Lessons from a nanobody designed against an EthD domain

The target was an EthD domain-containing protein from Alphaproteobacteria.

Target sequence: MIKVISMLKRRADITHQHFSDYWYNIHAPLGNRIAPADALSARYVQNHALTMKGGGEAPYDAVAELYFEDMAAMKRWTDWYHSEAGKPLRDDELNFMDVSQRVIVVTDERVMRDNLTERLAALKGASK

Starting nanobody, numbered sequentially along the chain: EVQLVESGGGLVQAGGSLRLSCVASGIISDDDAMAWYRQPPGNERDWVATIYGEATAYADSVKGRFTVSRDNAKNTLYLQMNSLEPEDTATYYCWDIRRNIWGQGTLVTVSS

Predicted starting complex, target first:
Amino acid sequence: MIKVISMLKRRADITHQHFSDYWYNIHAPLGNRIAPADALSARYVQNHALTMKGGGEAPYDAVAELYFEDMAAMKRWTDWYHSEAGKPLRDDELNFMDVSQRVIVVTDERVMRDNLTERLAALKGASK
Amino acid sequence: EVQLVESGGGLVQAGGSLRLSCVASGIISDDDAMAWYRQPPGNERDWVATIYGEATAYADSVKGRFTVSRDNAKNTLYLQMNSLEPEDTATYYCWDIRRNIWGQGTLVTVSS
């Protein structure tokens, strides 16, 4: 299993909220609509930067996570993304993000602990 | 070379409605992401709404009250503003995001 992690920065001339809502409501749905089913990642997660108390400008506005079964699955996505068919998605990046600041890391995820589902369920039950 | 001209601003009482128009001198299409921003008196420009194709996004402060739309045959972007509040008082600008072209603005004043 391969996880591609991307750090995204907004255009200097838009707000963080504009970036976040564009990405969630416009850009990601565009990609899901135009990409072939066999090119899409198995899981796509958006992480939107929160405003932290006492913090300055965050270095990035978001972290994207794309999950692929293997390198072959990732290659189908990257081949489509860089093809002529992927151009509408690449062009749309220019409407909300600064592509020059994007950082991409291809990773092998190693889970060291996973009690999240159980702990969220306990929290929901306690609030009753 | 595209120019954007906003219109439809004016004085309206709280709870009222206005429809703003933004007419482009060149061709705009579904491939052009277009936005509305507003600048309250003495403040910075705030994002209001964005449209790309049929997809839309709204600032939390206007969600459910404002609707952005476009008519490509008329090269026109619209902002329907309902349930107006005094806090909506601002100069409203349309923006062609990719071309980085702003209109000159139309003033909306909402009185209590």
């Amino acid at each position: 299993m391969i996880k591609v992690i991307s750090m995204l920065k907004r255009r200097a001339d838009i707000t963080h909220q504009h970036f976040s809502d564009y990405w969630y409501n416009i850009h990601a749905p565009l990609g899901n609509r135009i990409a072939p089913a066999d090119a899409l990642s198995a899981r796509y997660v958006q992480n939107h930067a929160l405003t932290m108390k006492g913090g300055g400008e965050a270095p990035y506005d978001a972290v994207a996570e794309l999950y692929f079964e293997d390198m072959a699955a990732m290659k189908r996505w990257t081949d489509w993304y860089h093809s002529e068919a992927g151009k509408p998605l690449r062009d749309d990046e220019l409407n909300f993000m600064d592509v020059s600041q994007r950082v991409i890391v291809v990773t092998d995820e190693r889970v060291m602990r996973d009690n999240l589902t159980e702990r969220l369920a306990a929290l929901k039950g306690a609030s009753k | 070379e595209v120019q954007l001209v906003e219109s439809g601003g004016g004085l309206v009482q709280a709870g009222g409605s206005l429809r703003l128009s933004c007419v482009a001198s060149g061709i705009i299409s579904d491939d052009d992401a277009m936005a509305w921003y507003r600048q309250p008196p003495g403040n910075e420009r705030d994002w209001v709404a964005t449209i790309y194709g049929e997809a839309t996004a709204y600032a939390d402060s206007v969600k459910g009250r404002f609707t952005v739309s476009r008519d490509n045959a008329k090269n026109t972007l619209y902002l329907q503003m309902n349930s107006l509040e005094p806090e909506d008082t601002a100069t409203y600008y349309c923006w062609d995001i990719r071309r980085n072209i702003w209109g000159q603005g139309t003033l909306v004043t909402v009185s209590s």

All structures and binding effects described here were computed rather than measured, and they may be mistaken.

The first variant, Tyr52Glu/Arg98Lys, greatly underperformed in silico against the starting design, which served as the template (the best design so far). In the template, Tyr52 in CDR2 rested against target Ile26 and Asp92, while Arg98 in CDR3 hydrogen-bonded to target Asn95 and the backbone of target Asp91. The variant had no reliable predicted placement. A glutamate might have been repelled by target Asp92, but the two changes could not be separated.

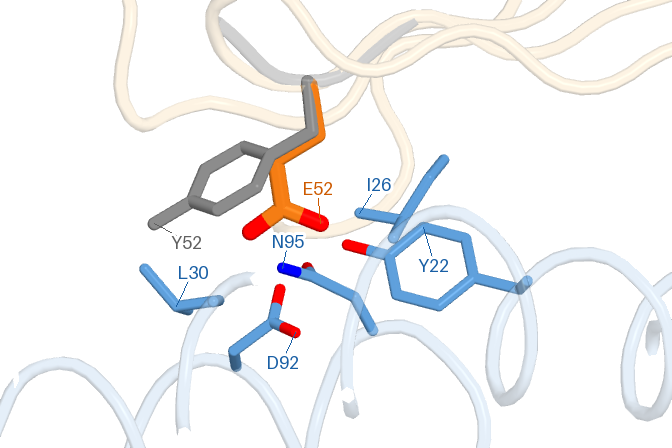
Tyr52Glu laid onto the template's pose near target Ile26 and Asp92, with the old side chain gray, the new one orange and target residues blue. Dashes in these pictures mark polar contacts in a single prediction; the description keeps to bonds found in a majority of the models.

Ile97Asp/Arg98His also underperformed by a wide margin, and its complex could not be modelled with confidence. The binder's Ile97 in CDR3 had touched target Asn95 and made a backbone hydrogen bond to target Arg11. Aspartate offers little nonpolar surface and histidine lacks arginine's reach, so either could have disturbed this loop's fit.

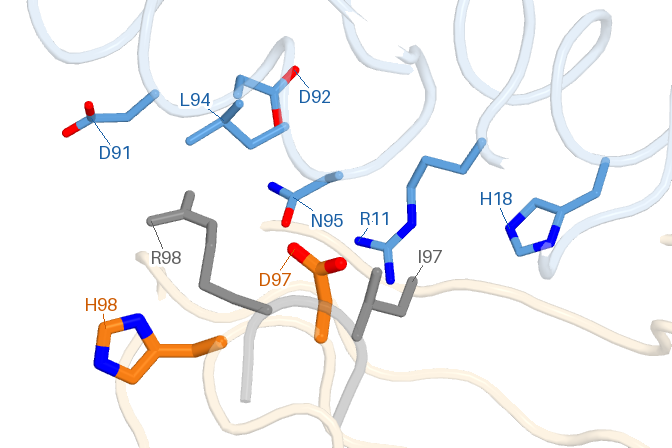
Ile97Asp/Arg98His laid onto the template's pose near target Arg11, Asp91 and Asn95.

With Tyr52Leu/Arg98Glu, the design again underperformed badly in silico, and no dependable pose emerged. Leucine removed the aromatic ring that had lain against target Ile26 and Asp92. Glutamate reversed the binder's charge beside target Asp91, a plausible source of repulsion.

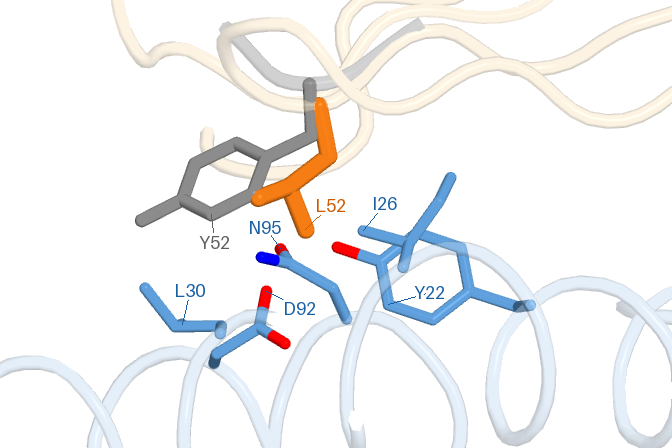
Tyr52Leu laid onto the template's pose near target Ile26, Leu30 and Asp92.

Ile97Val/Arg98His heavily underperformed the template, likewise without a trustworthy pose. Valine is a much gentler replacement for isoleucine than aspartate, yet the outcome was the same. Suspicion therefore fell on the histidine common to both variants, although it was never tested alone.

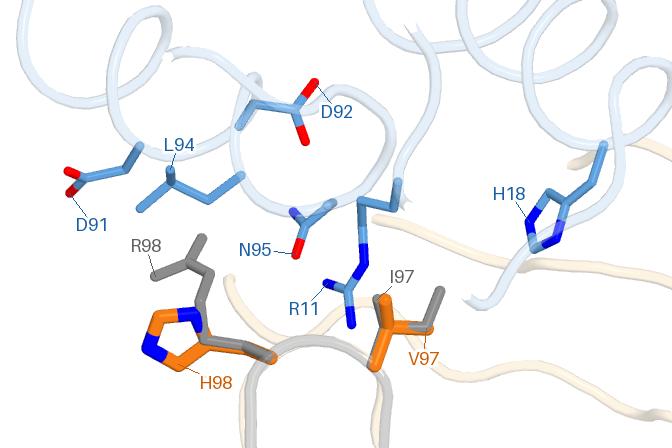
Ile97Val/Arg98His laid onto the template's pose near target Arg11, Asp91 and Asn95.

Ala55Ser/Thr56Gln, in CDR2, underperformed in silico. Serine kept the alanine's contact with target Ile26. The binder's Thr56 had grazed target Asn25 and Ile26, and glutamine grazed only Asn25. A hydroxyl may have suited the nonpolar isoleucine less well than a plain methyl, but such small differences did not clearly explain the result.

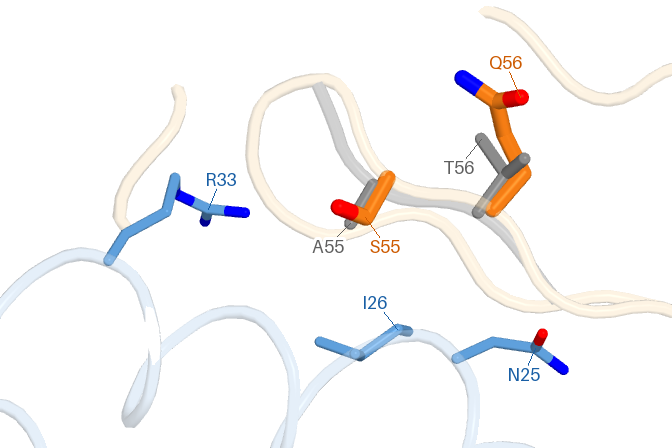
Ala55Ser/Thr56Gln beside target Asn25, Ile26 and Arg33.

Next came Tyr52Phe/Ala55Glu, which underperformed too. Phenylalanine, lacking the tyrosine hydroxyl, still lay against target Ile26 but lost target Asp92. The binder's Glu55 gave up its own contact with target Ile26 and formed a salt bridge with target Arg33. The new ion pair apparently did not make up for what was lost.

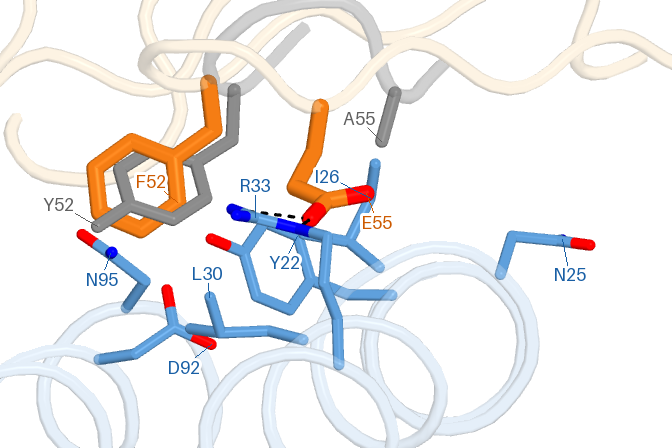
Tyr52Phe/Ala55Glu near target Ile26, Arg33 and Asp92.

Thr50Lys/Arg98Lys underperformed severely in silico, leaving the nanobody's position uncertain. The binder's Thr50 in CDR2 had hydrogen-bonded to target His18 while nestling against target Tyr22 and Ile26. A long, charged lysine would probably struggle to fit there, though the change at position 98 may also have contributed.

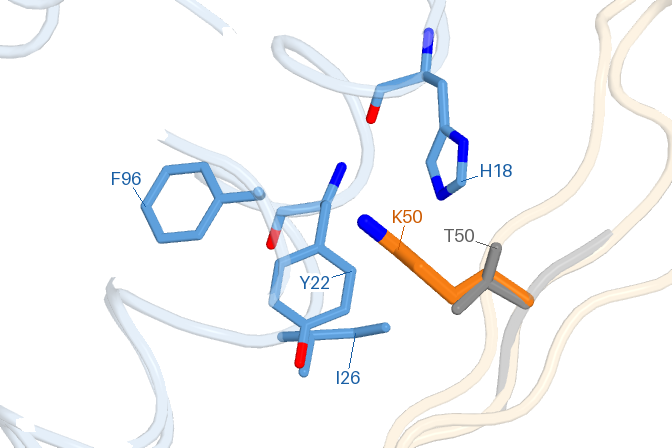
Thr50Lys laid onto the template's pose near target His18, Tyr22 and Ile26.

Tyr52Arg/Ala57Val outperformed the template in silico and took its place. Arginine kept the tyrosine's contacts with target Ile26 and Asp92, reached target Leu30, and formed a salt bridge with Asp92, although it came near the similarly charged target Arg33. Its hydrocarbon stem and positive tip seemed well suited to a nonpolar patch bordered by an acid. Valine, also in CDR2, extended the alanine's contact with target Asp21 to Asn25 and Ile26.

Elsewhere, the binder's Ile97 settled against target Arg11, its Arg98 traded the bond to the backbone of target Asp91 for a salt bridge with that residue, and its Asp60 no longer crowded target Asp21. Both changes were carried forward, with their separate contributions unknown.

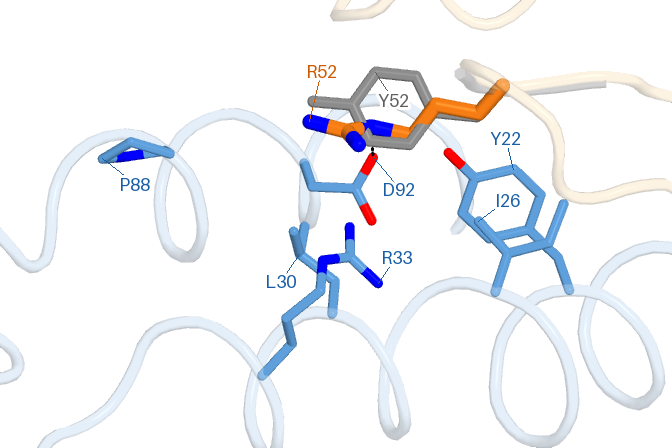
Tyr52Arg among target Ile26, Leu30, Arg33 and Asp92.

Against this new template, Arg52Tyr/Arg98Met underperformed by a large margin and yielded no convincing complex. The binder's Arg52 had paired with target Asp92, and its Arg98 had paired with target Asp91 while touching target Leu94. Two neutral replacements removed both salt bridges at once, which may explain the size of the drop.

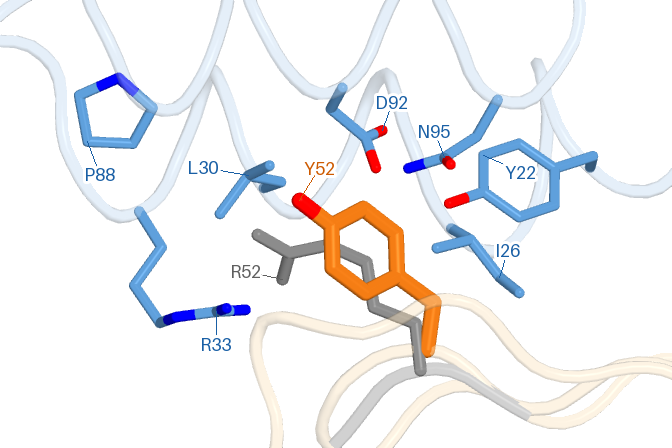
Arg52Tyr laid onto the template's pose near target Ile26, Leu30 and Asp92.

Ala55Val/Arg98Val underperformed in silico, and the nanobody adopted a different pose. Its Val55 touched target Asn25 as well as Ile26, while its Val98 left target Asp91 and Leu94 for target Arg33 and Ile34. Valine can make neither a salt bridge nor a side-chain hydrogen bond, so position 98 may have ceased to hold the loop in its former place.

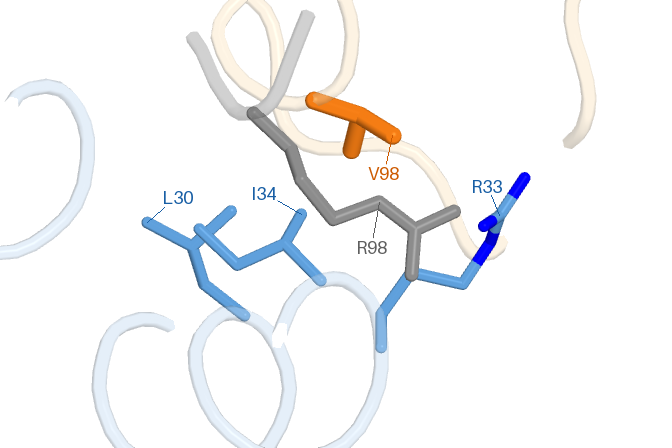
Arg98Val near target Leu30, Arg33 and Ile34, with the old binder laid onto the new pose.

The pair Ala33Tyr/Asn100Tyr greatly underperformed, and the prediction settled on no reliable arrangement. The binder's Ala33 in CDR1 had fitted against target Tyr22 and Asn95, whereas its Asn100 in CDR3 only brushed target Arg11 and Asp13. Crowding by a large ring in the alanine's place seemed the likelier cause, but neither tyrosine was tested alone.

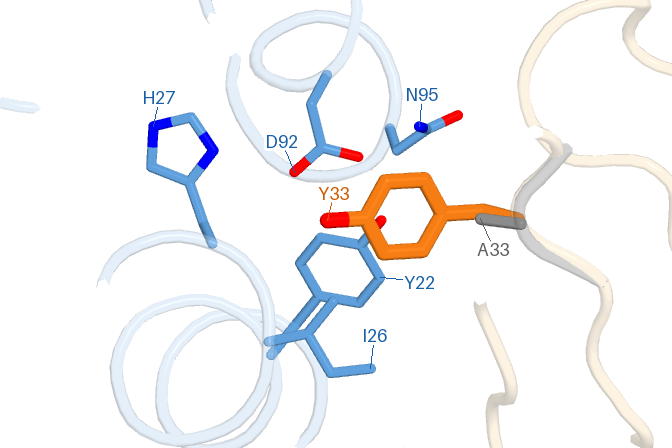
Ala33Tyr laid onto the template's pose near target Tyr22 and Asn95.

The single change Asn100Lys roughly matched the template in silico and was not kept. Where asparagine had skimmed target Arg11 and Asp13, lysine brought a positive charge close to Arg11. The binder's Ile97 also stopped resting against that arginine, and its Arg98 lost the salt bridge to target Asp91. That so little followed suggested these contacts were not decisive.

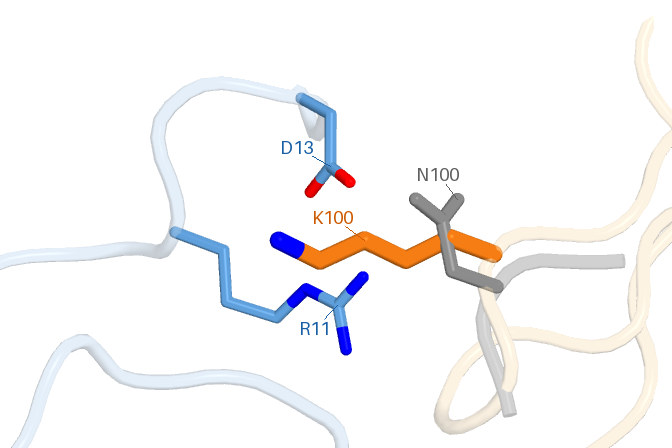
Asn100Lys beside target Arg11 and Asp13.

Thr50Ile/Trp95Tyr underperformed sharply, with no credible pose. Isoleucine lacks the hydroxyl with which the binder's Thr50, lying beside target Tyr22, had bonded to target His18. Tyrosine offers a smaller surface than the binder's Trp95 in CDR3, which had covered target Asp13 and Ile14. Either loss could have mattered.

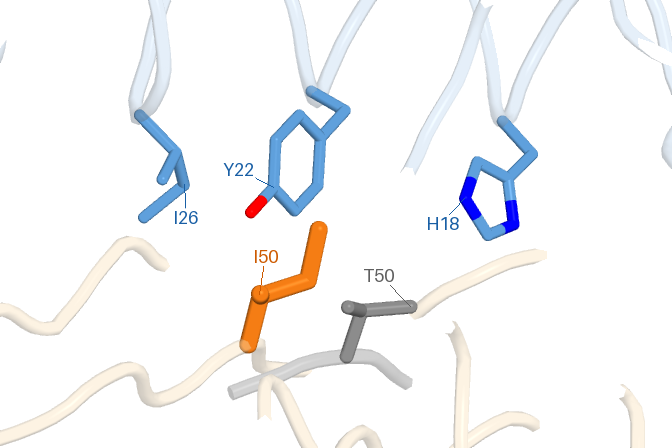
Thr50Ile beside target His18, Tyr22 and Ile26.

Arg52Tyr/Arg98Lys underperformed in silico. Tyrosine retained contact with target Ile26 and Leu30 but lost target Asp92 and the salt bridge. Lysine made only glancing contact with target Arg11, Asp91 and Asn95, in place of arginine's ion pair with Asp91. This variant differed from Arg52Tyr/Arg98Met only at position 98, so in that background lysine was better tolerated than methionine, perhaps because the surroundings were polar.

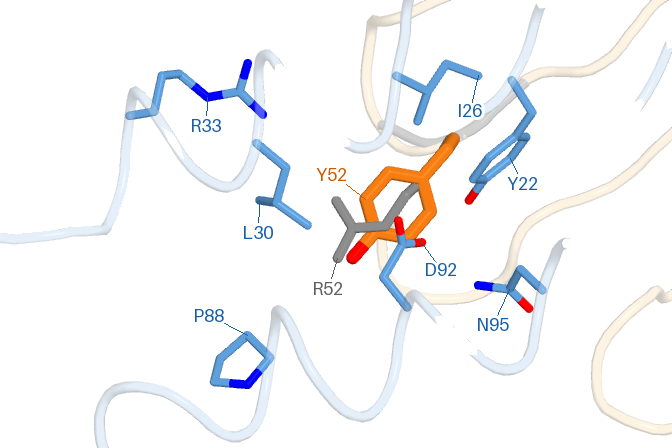
Arg52Tyr near target Ile26, Leu30 and Asp92.

Arg52Lys, made alone, outperformed in silico and became the template. Lysine preserved the contact with target Ile26 and the salt bridge with target Asp92. It gave up target Leu30, but it also avoided arginine's close approach to target Arg33. The gain belonged to this one change, and a reasonable inference was that the smaller charged tip kept the attraction with less repulsion.

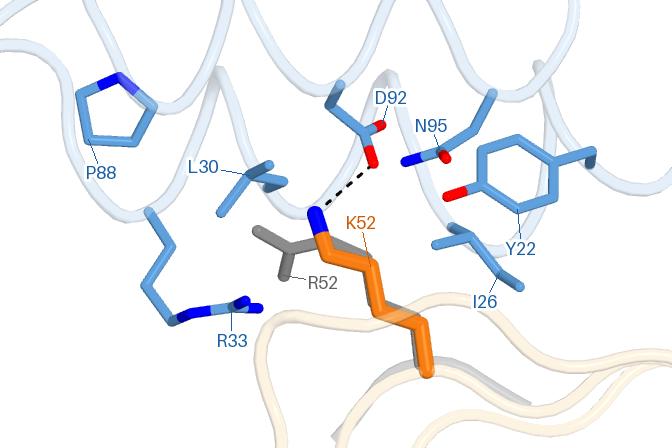
Arg52Lys near target Ile26, Arg33 and Asp92.

Tyr58Ala/Arg98Thr outperformed that template in silico, and both changes were kept. The binder's Tyr58 in CDR2 had only grazed target Gln17 and Asp21, and alanine still grazed Asp21. Its Arg98 had paired with target Asp91 but also sat near the positive target Lys87. Threonine gave up both interactions and hydrogen-bonded to target Asn95, while the binder's Val57 lost touch with target Ile26.

Position 98 therefore did not strictly need a charge. A short polar side chain may have supplied a useful bond without repulsion, although the benefit could also have come from position 58.

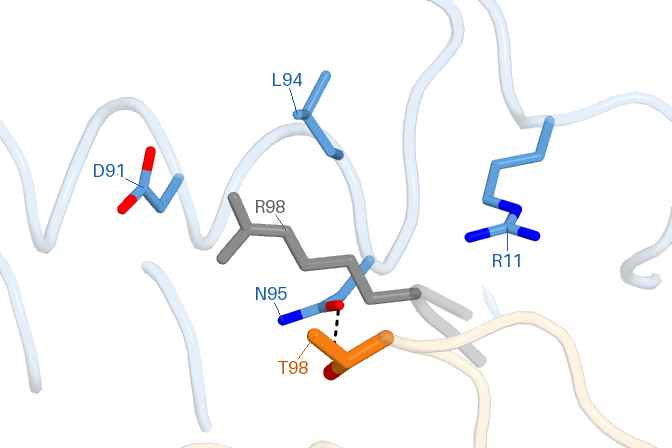
Arg98Thr near target Asp91, Leu94 and Asn95.

Ala35Ile/Ala59Gly underperformed by a wide margin in silico. In CDR1, isoleucine pressed against target His18, which alanine had hardly reached. In CDR2, glycine kept the alanine's faint contact with target Gln17. The binder's Thr50 and Val57 gained contact with target Ile26, and its Ile97 with target Arg11, so the contacts did not explain the decline. Crowding at the histidine or a looser backbone at the glycine were possibilities.

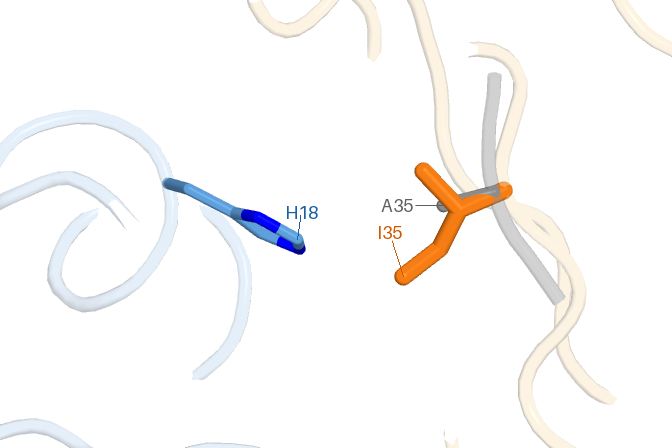
Ala35Ile beside target His18.

The best design overall thus carried Tyr52Lys/Ala57Val/Tyr58Ala/Arg98Thr. It far outperformed the starting nanobody in silico, and its interface was predicted with confidence.

Final sequence: EVQLVESGGGLVQAGGSLRLSCVASGIISDDDAMAWYRQPPGNERDWVATIKGEATVAADSVKGRFTVSRDNAKNTLYLQMNSLEPEDTATYYCWDITRNIWGQGTLVTVSS

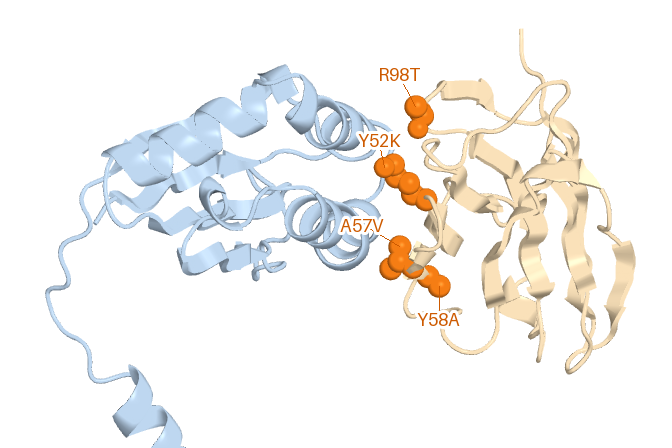
The whole final complex, with the target pale blue, the binder pale orange and the side chains that differ from the start as orange spheres.

The predictions favored a binder that covered the helical target surface from Gln17 to Ile26. The binder's framework Tyr37 and its Thr50 hydrogen-bonded to target His18, its framework Trp47 lay across target Gln17, His18 and Asp21, and its Val57 met target Asp21 and Asn25. In CDR3, the large ring of Trp95 covered target Arg11, Asp13 and Ile14, while Ile97 bonded to target Arg11 through its backbone and touched target Asn95. These roles rested mainly on the modelled structure, since none of these residues was changed alone.

The clearest predicted preference was at binder position 52, for a long, positive side chain that could lie against target Ile26 and pair with target Asp92, with lysine ahead of arginine. At position 98, the predictions favored threonine bonding to target Asn95, in combination with alanine at 58. With the caution that the evidence came from paired changes, they also favored keeping alanine at binder positions 33, 35, 55 and 59, and avoiding bulkier residues at 50, acids facing target Asp91 and Asp92, and histidine or nonpolar side chains at 98.